The target is adenylate kinase isoenzyme 6 homolog: MRNRPNILVTGTPGVGKTTFCRQLAQETGMEHVNVGQLIKDERLFTEWDDEKNCSIFDEDLVVNKLEDIVCDGNKIVDFHSCDFMPDEWFDFVYVLRADTAVLYDRLEKRHYKEDKIRENVECEIFRVLLDEAIEAFGEDKVKELQSNNFSDLTDNVSTVTTSVKLWSPA

The starting design is a 68-residue minibinder: GKEPLRDVVWRFLLNFILFYKANGTEGAREYLLALAAELRPLLEEEDKAEFDAHVEELIREYARSEAQ

The site combines a largely hydrophobic helical surface (Thr100, Ala101, Tyr104, Val121, Ile125, Phe126) with charged residues including Asp99, Glu108, Arg118, Glu122 and Arg127. The binder meets it with helices 1 and 3. Below, residues numbered up to 68 are the binder's, and higher numbers are the target's.

All structures and effects on binding here are computed predictions, not laboratory measurements. Each mutant is made from the best design so far and compared with it, and only improvements are carried forward.

Binder Asp7 forms a salt bridge with target Arg118, while Gln68, at the chain's end, has no steady contact. Would I regret ordering D7E+Q68E? Not really; predicted binding is about the same, and the starting design stays. The mutant cannot be placed reliably on the target, though keeping the negative charge at position 7 may explain the tolerance.

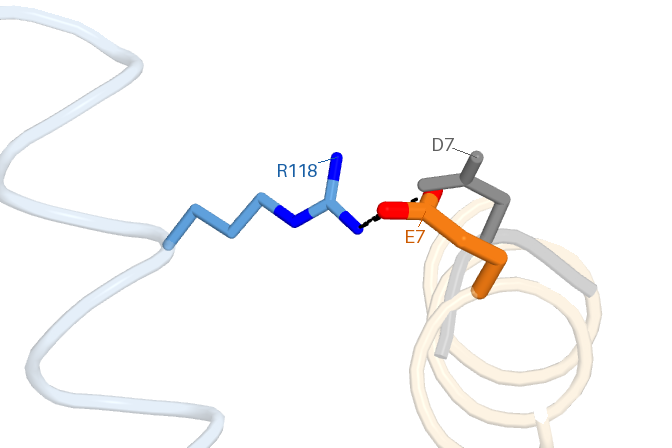
D7E beside target Arg118, with the old side chain gray, the new one orange and the target blue. Throughout, dashed lines are the polar contacts of just the one model drawn; some don't hold up in repeat predictions, and the text doesn't count them.

In helix 3, Glu61 hydrogen-bonds to target Thr100 but lies against the similarly charged Asp99, and Ser65 has no regular partner. Does E61S+S65H undermine the design? No, modelled binding keeps pace without improving. The pose is uncertain, but serine may trade away useful contacts even as it relieves repulsion.

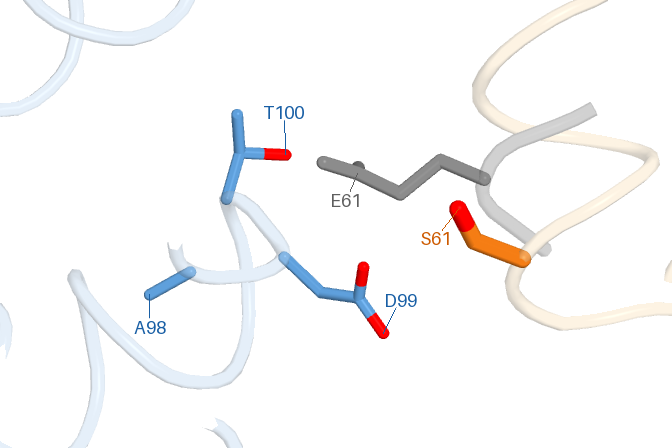
E61S with target Ala98, Asp99 and Thr100.

Trp10, in helix 1, rests against target Tyr104, Arg118 and Val121, while Gln68 is free. Does W10D+Q68Y bind more poorly, as my colleague thinks? Yes, the prediction agrees. No dependable pose emerges, but a small, charged aspartate is unlikely to replace the broad nonpolar surface of an indole ring.

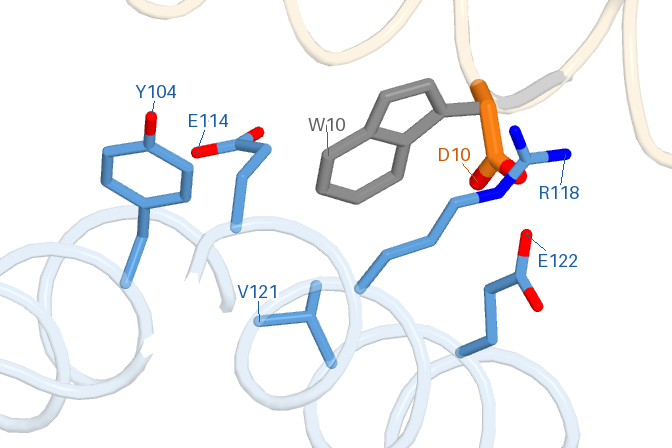
W10D laid onto the earlier pose, with target Tyr104, Glu114, Arg118, Val121 and Glu122.

Further along helix 1, Leu13 touches target Thr100 and Leu14 touches Tyr104. Is L13K+L14V positive, negative or null for predicted affinity? Negative, most likely. The new contacts are uncertain. Burying a lysine could be costly, and valine is shorter and less suited to a helix than leucine, so either substitution could be responsible.

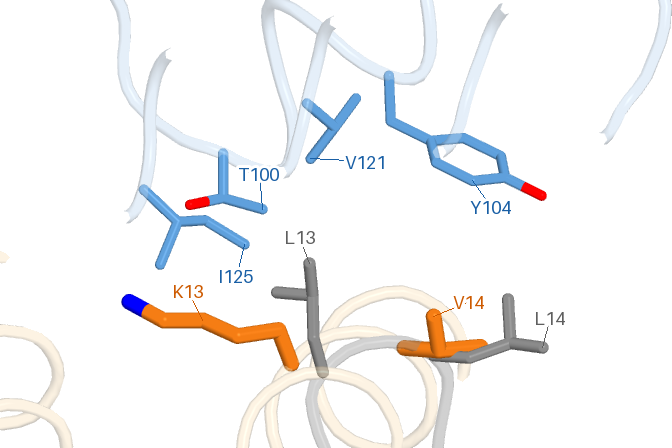
L13K+L14V with target Thr100, Tyr104, Val121 and Ile125.

Leu58, in helix 3, only grazes target Thr100, while Glu61 bonds to it from beside Asp99. Does L58Q+E61Q represent an improvement? Yes, a large one in predicted binding, and this becomes the best design so far. Gln58 hydrogen-bonds to Thr100, and Gln61 retains both the packing against Asp99 and the bond to Thr100's backbone. Neutral amides probably suit this spot because they supply hydrogen bonds without repelling Asp99, though their separate shares are unknown.

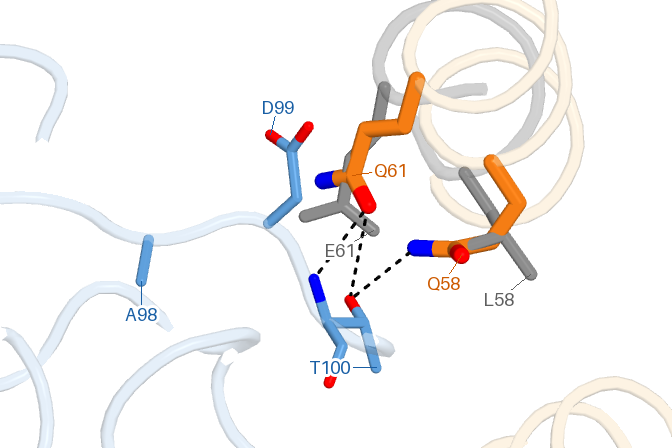
L58Q+E61Q with target Ala98, Asp99 and Thr100.

Asp7 pairs with target Arg118, and Arg64, late in helix 3, pairs with target Asp99. Does D7E+R64E make the association less stable? Yes, it is predicted to be less stable. Glu7 keeps its salt bridge, but Glu64 loses touch with the target. New contacts from Ile17, Tyr20 and Tyr62 around Thr100 and Ala101 do not compensate, and the charge reversal at 64 is the likelier cause.

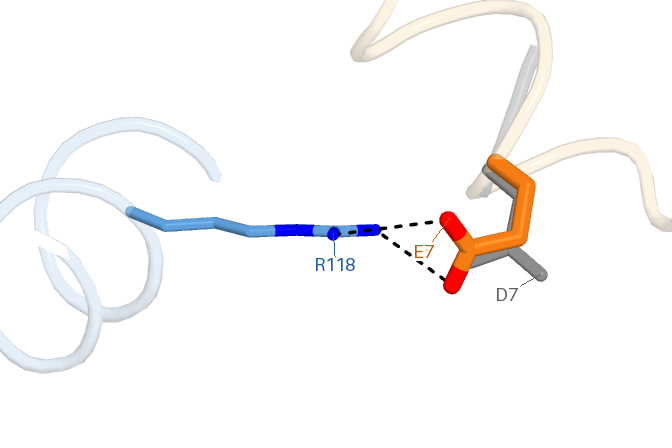
D7E with target Arg118.

Leu14 leans on target Tyr104, while Gln61 lies against Asp99 and bonds to Thr100's backbone. Would I regret ordering L14I+Q61M? Probably; computed binding gets far worse. Both new side chains still touch their neighbors, but methionine cannot replace the amide's hydrogen bond, and Arg64's bridge to Asp99 also disappears. These losses plausibly outweigh a new bond from Tyr62 to Ala101's backbone, although isoleucine may contribute too.

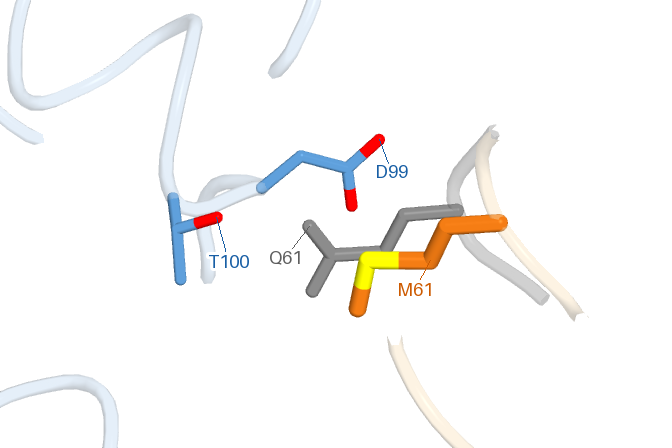
Q61M with target Asp99 and Thr100.

Val9, in helix 1, sits against target Phe126, and Gln58 hydrogen-bonds to Thr100. Does V9W+Q58F undermine the best design so far? Yes, modelled binding suffers badly. With no trustworthy pose, the reasons are conjecture: tryptophan may be too bulky for valine's place, and phenylalanine has no polar group to offer Thr100.

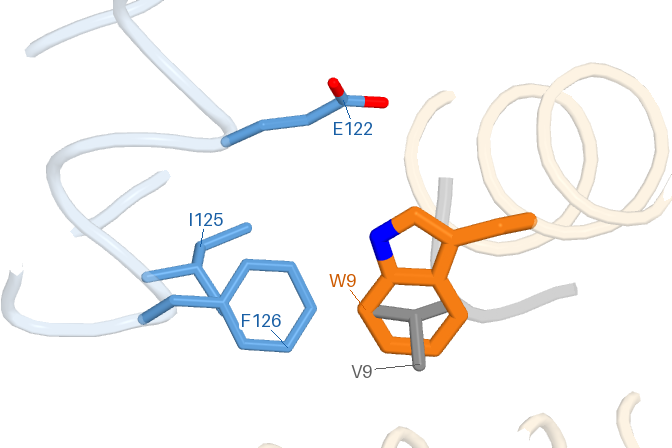
V9W with target Glu122, Ile125 and Phe126.

In helix 3, Glu50 just brushes target Phe126 and Arg64 bridges to Asp99. Is my colleague right to expect weaker binding from E50D+R64G? Yes, according to the prediction. Neither new residue holds a target contact, though Tyr20 and Tyr62 reach Ala101. The missing salt bridge is again a likely cause, and glycine may also loosen the helix.

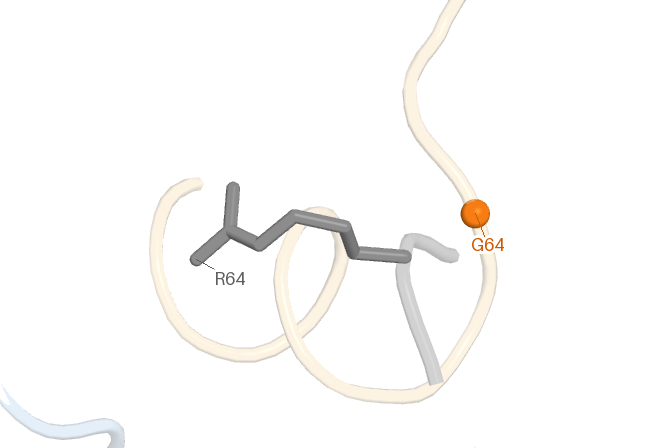
R64G, with the old binder laid onto the new pose and no target residue near enough to draw.

Leu13 now touches target Thr100 and Ile125, while Glu66, in helix 3, has no lasting contact. How does L13V+E66A rate for predicted affinity: positive, negative or null? Strongly positive, and both substitutions are kept. Val13 holds both contacts, Ile17 gains packing against Thr100 and Ala101, and Lys21 gains a salt bridge to Asp105. The smaller valine may let helix 1 settle closer, although alanine could also help by stabilizing helix 3.

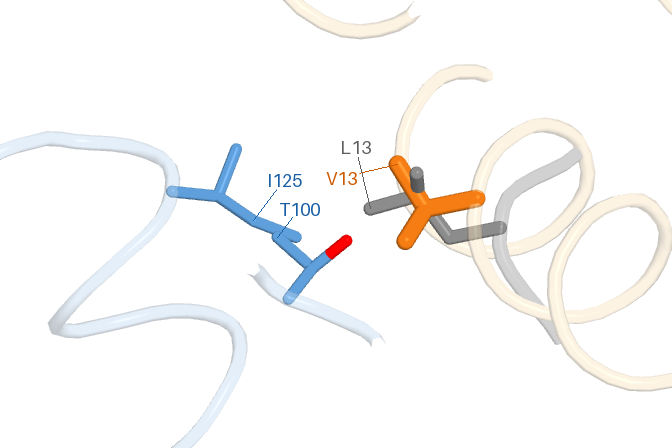
L13V with target Thr100 and Ile125.

Arg64 still pairs with target Asp99, and Gln68 skims Asn149. Is R64K+Q68S an improvement? No, it is a regression in predicted binding. Neither new residue engages the target, and Lys21's bridge to Asp105 goes, while Tyr20 and Tyr62 pick up Ala101. Positive charge alone seems insufficient at 64, where arginine's reach and forked tip may matter.

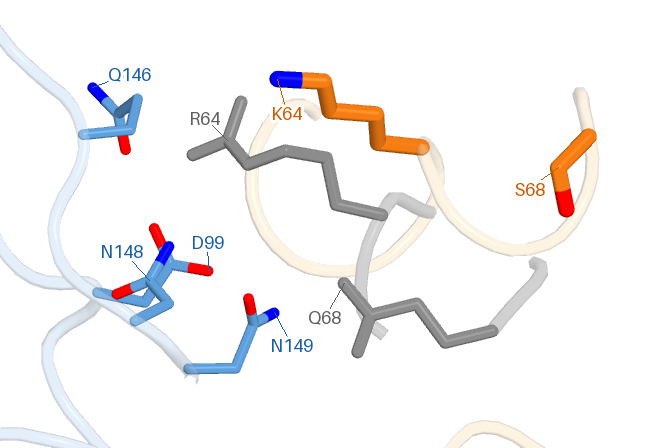
R64K+Q68S with target Asp99, Gln146, Asn148 and Asn149.

Trp10 covers target Tyr104, Arg118 and Val121, and Val13 meets Thr100 and Ile125. Does W10Y+V13H destabilize the association? Yes, the modelled association is far less stable. Tyr10 bonds to Glu114 and touches Arg118, Val121 and Glu122, but leaves Tyr104. His13 touches Ile125 and bonds to Thr100, while Gln58 loses its own bond there. The Gln61–Asp99 and Lys21–Asp105 contacts also go. New hydrogen bonds apparently cannot repay a disturbed fit.

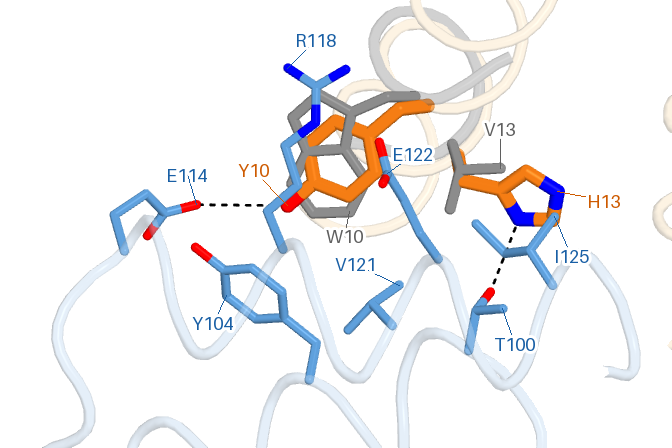
W10Y+V13H with target residues including Thr100, Tyr104, Glu114 and Ile125.

Asp7 bridges to target Arg118, whereas Glu57, in helix 3, has no steady partner. Is D7E+E57K an order I would regret? Probably; expected binding is far worse. Glu7 preserves the bridge, but Lys57 brings positive charge close to target Arg97 and Arg127. Ile17's packing on Thr100, Gln61's bond to its backbone and Lys21's bridge to Asp105 are lost, despite gains at Ala101. Repulsion at 57 is the likelier explanation, suggesting that charge can matter even where there was no contact.

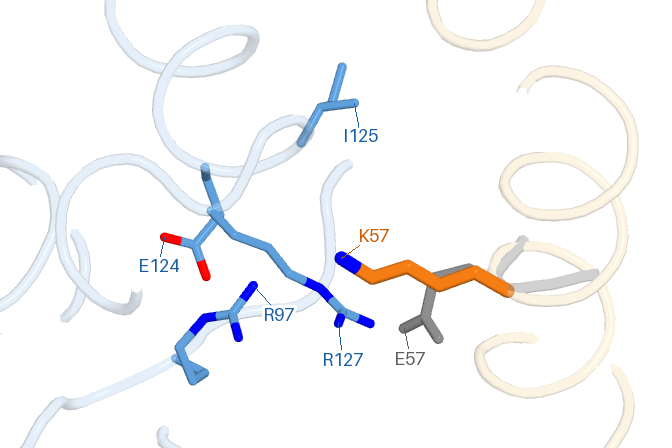
E57K with target Arg97, Glu124, Ile125 and Arg127.

Ile17, in helix 1, nestles among target Thr100, Ala101 and Tyr104, and Gln58 bonds to Thr100. Does I17D+Q58N undermine this arrangement? Yes, predicted binding falls sharply. Asp17 touches only Tyr104, and Asn58 scarcely reaches Thr100. Arg6 gains a bridge to Glu122, but the Lys21–Asp105 bridge and a Gln61–Thr100 bond go. A charge in a nonpolar spot and an amide one carbon too short probably both hurt.

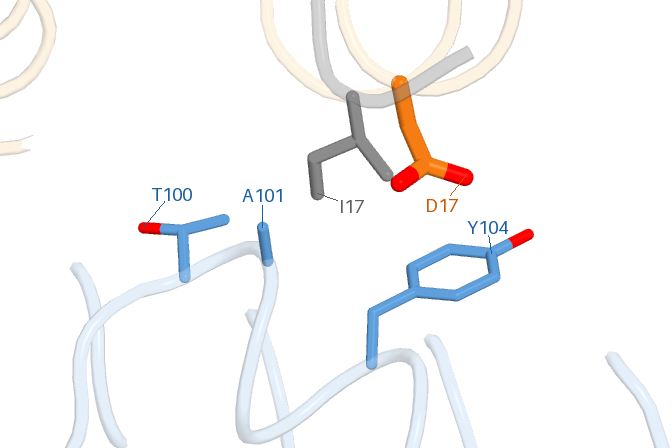
I17D with target Thr100, Ala101 and Tyr104.

Phe16 and Phe19 lie in helix 1 without consistently touching the target. Is it true, as my colleague suspects, that F16I+F19Y binds more poorly? No, it is predicted to bind more strongly, and it becomes the best design so far. Neither new residue engages the target, Lys21 loses its bridge to Asp105, and Glu57 comes near the like-charged Asp99. The contacts do not explain the gain; an effect on the binder's own fold is one possibility.

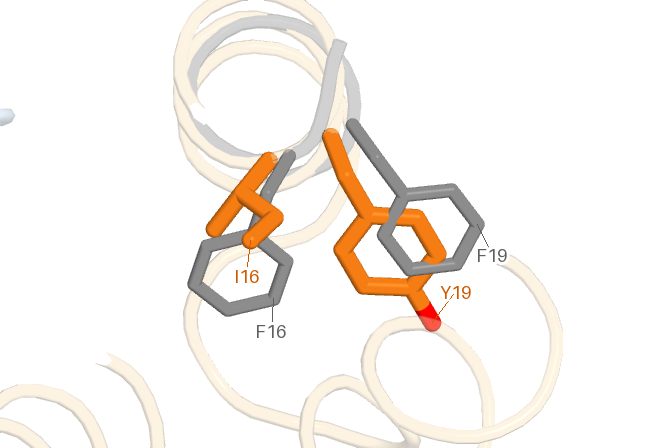
F16I+F19Y, with no target residue near enough to draw.

In helix 3, Arg60 sits near the like-charged target Arg127, while Gln61 touches Asp99 and bonds to both the backbone and side chain of Thr100. Is R60Y+Q61S positive, negative or null for computed affinity? Strongly negative. Tyr60 finds no partner, and Ser61 bonds to Asp99 instead of Thr100. The close like charges at 57 and 60 are gone, so serine's failure to reach Thr100 is a plausible cause.

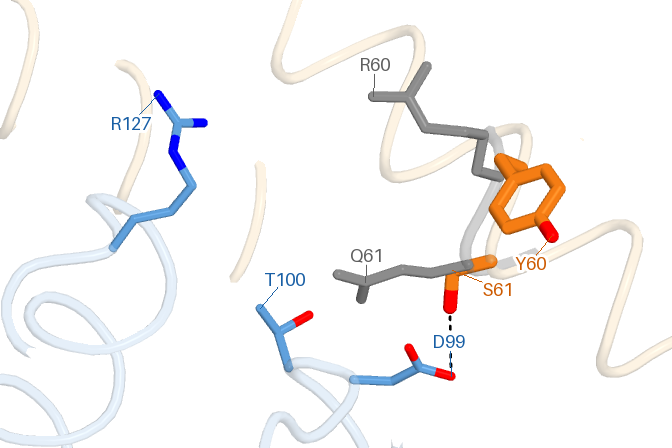
R60Y+Q61S with target Asp99, Thr100 and Arg127.

Ile17 contacts target Thr100, Ala101 and Tyr104, and Gln61 engages Asp99 and Thr100. Does I17F+Q61L improve binding? No, the prediction is a large regression. Phe17 retains only Tyr104, Leu61 merely grazes Asp99, and Glu57 is no longer close to that aspartate. The ring may fit poorly in isoleucine's place, and leucine's side chain cannot hydrogen-bond to Thr100.

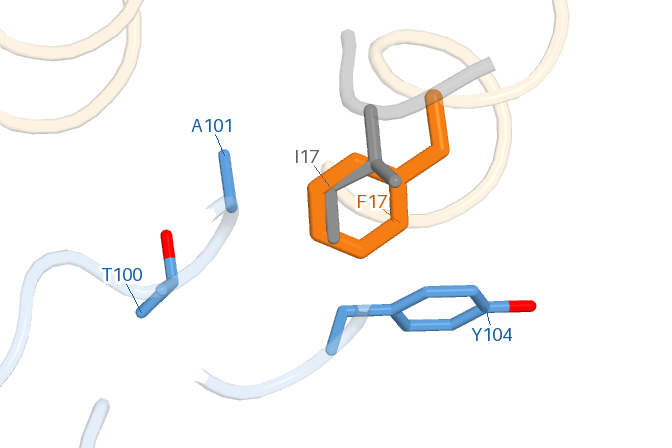
I17F with target Thr100, Ala101 and Tyr104.

Asp7 pairs with target Arg118, and Glu57 now pairs with Arg127 while lying near Asp99. Does D7T+E57D make the association less stable? No, predicted stability is about the same, so the pair is not kept. Thr7 hardly touches Arg118, Asp57 holds Arg127 without crowding Asp99, and Trp10 adds a contact with Glu122. Either the bridge at 7 matters little or the other changes offset its loss.

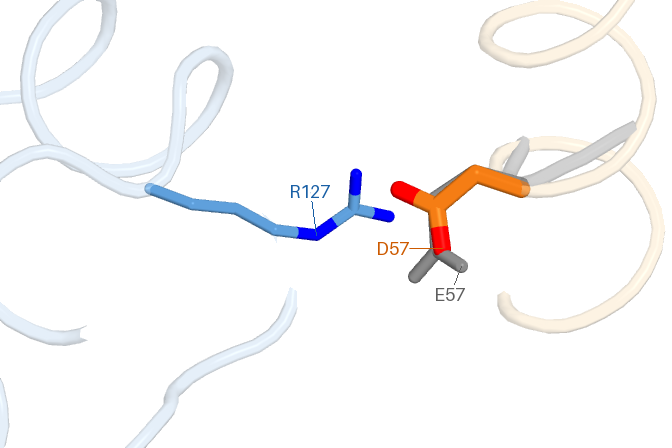
E57D with target Arg127.

The best design overall carries L13V+F16I+F19Y+L58Q+E61Q+E66A and has a confidently modelled interface, with predicted binding far better than that of the start: GKEPLRDVVWRFVLNIILYYKANGTEGAREYLLALAAELRPLLEEEDKAEFDAHVEEQIRQYARSAAQ

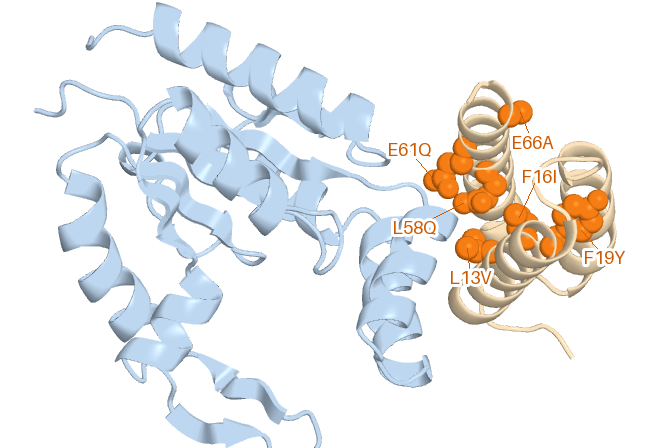
The final complex, with the target pale blue, the binder pale orange and side chains that differ from the start as orange spheres.

Against this target, the predictions favor a closely fitted nonpolar face on binder helix 1. Trp10 spans target Tyr104, Arg118 and Val121, and Leu14 also meets Tyr104. Ile17 covers Thr100, Ala101 and Tyr104, while compact valines at 9 and 13 meet Phe126, Ile125 and Thr100. Around them, Arg6, Tyr20 and His54 add packing, and Lys21 pairs with target Glu108.

On helix 3, they favor long, neutral hydrogen-bonding side chains: glutamines at 58 and 61, facing target Thr100. They also favor arginine at 64 for Asp99 and an acidic residue at 57 for Arg127. Position 7, on helix 1, appears more forgiving, and Ile16 with Tyr19 is preferred for reasons the interface does not reveal.

Because the substitutions come in pairs, each single-position preference is an inference. With that caution, the predictions argue against charges at 10, 13 or 17, bulky rings at 9, 13 or 17, a positive charge at 57, shorter or nonpolar replacements for the two glutamines, and giving up Arg64, even for lysine.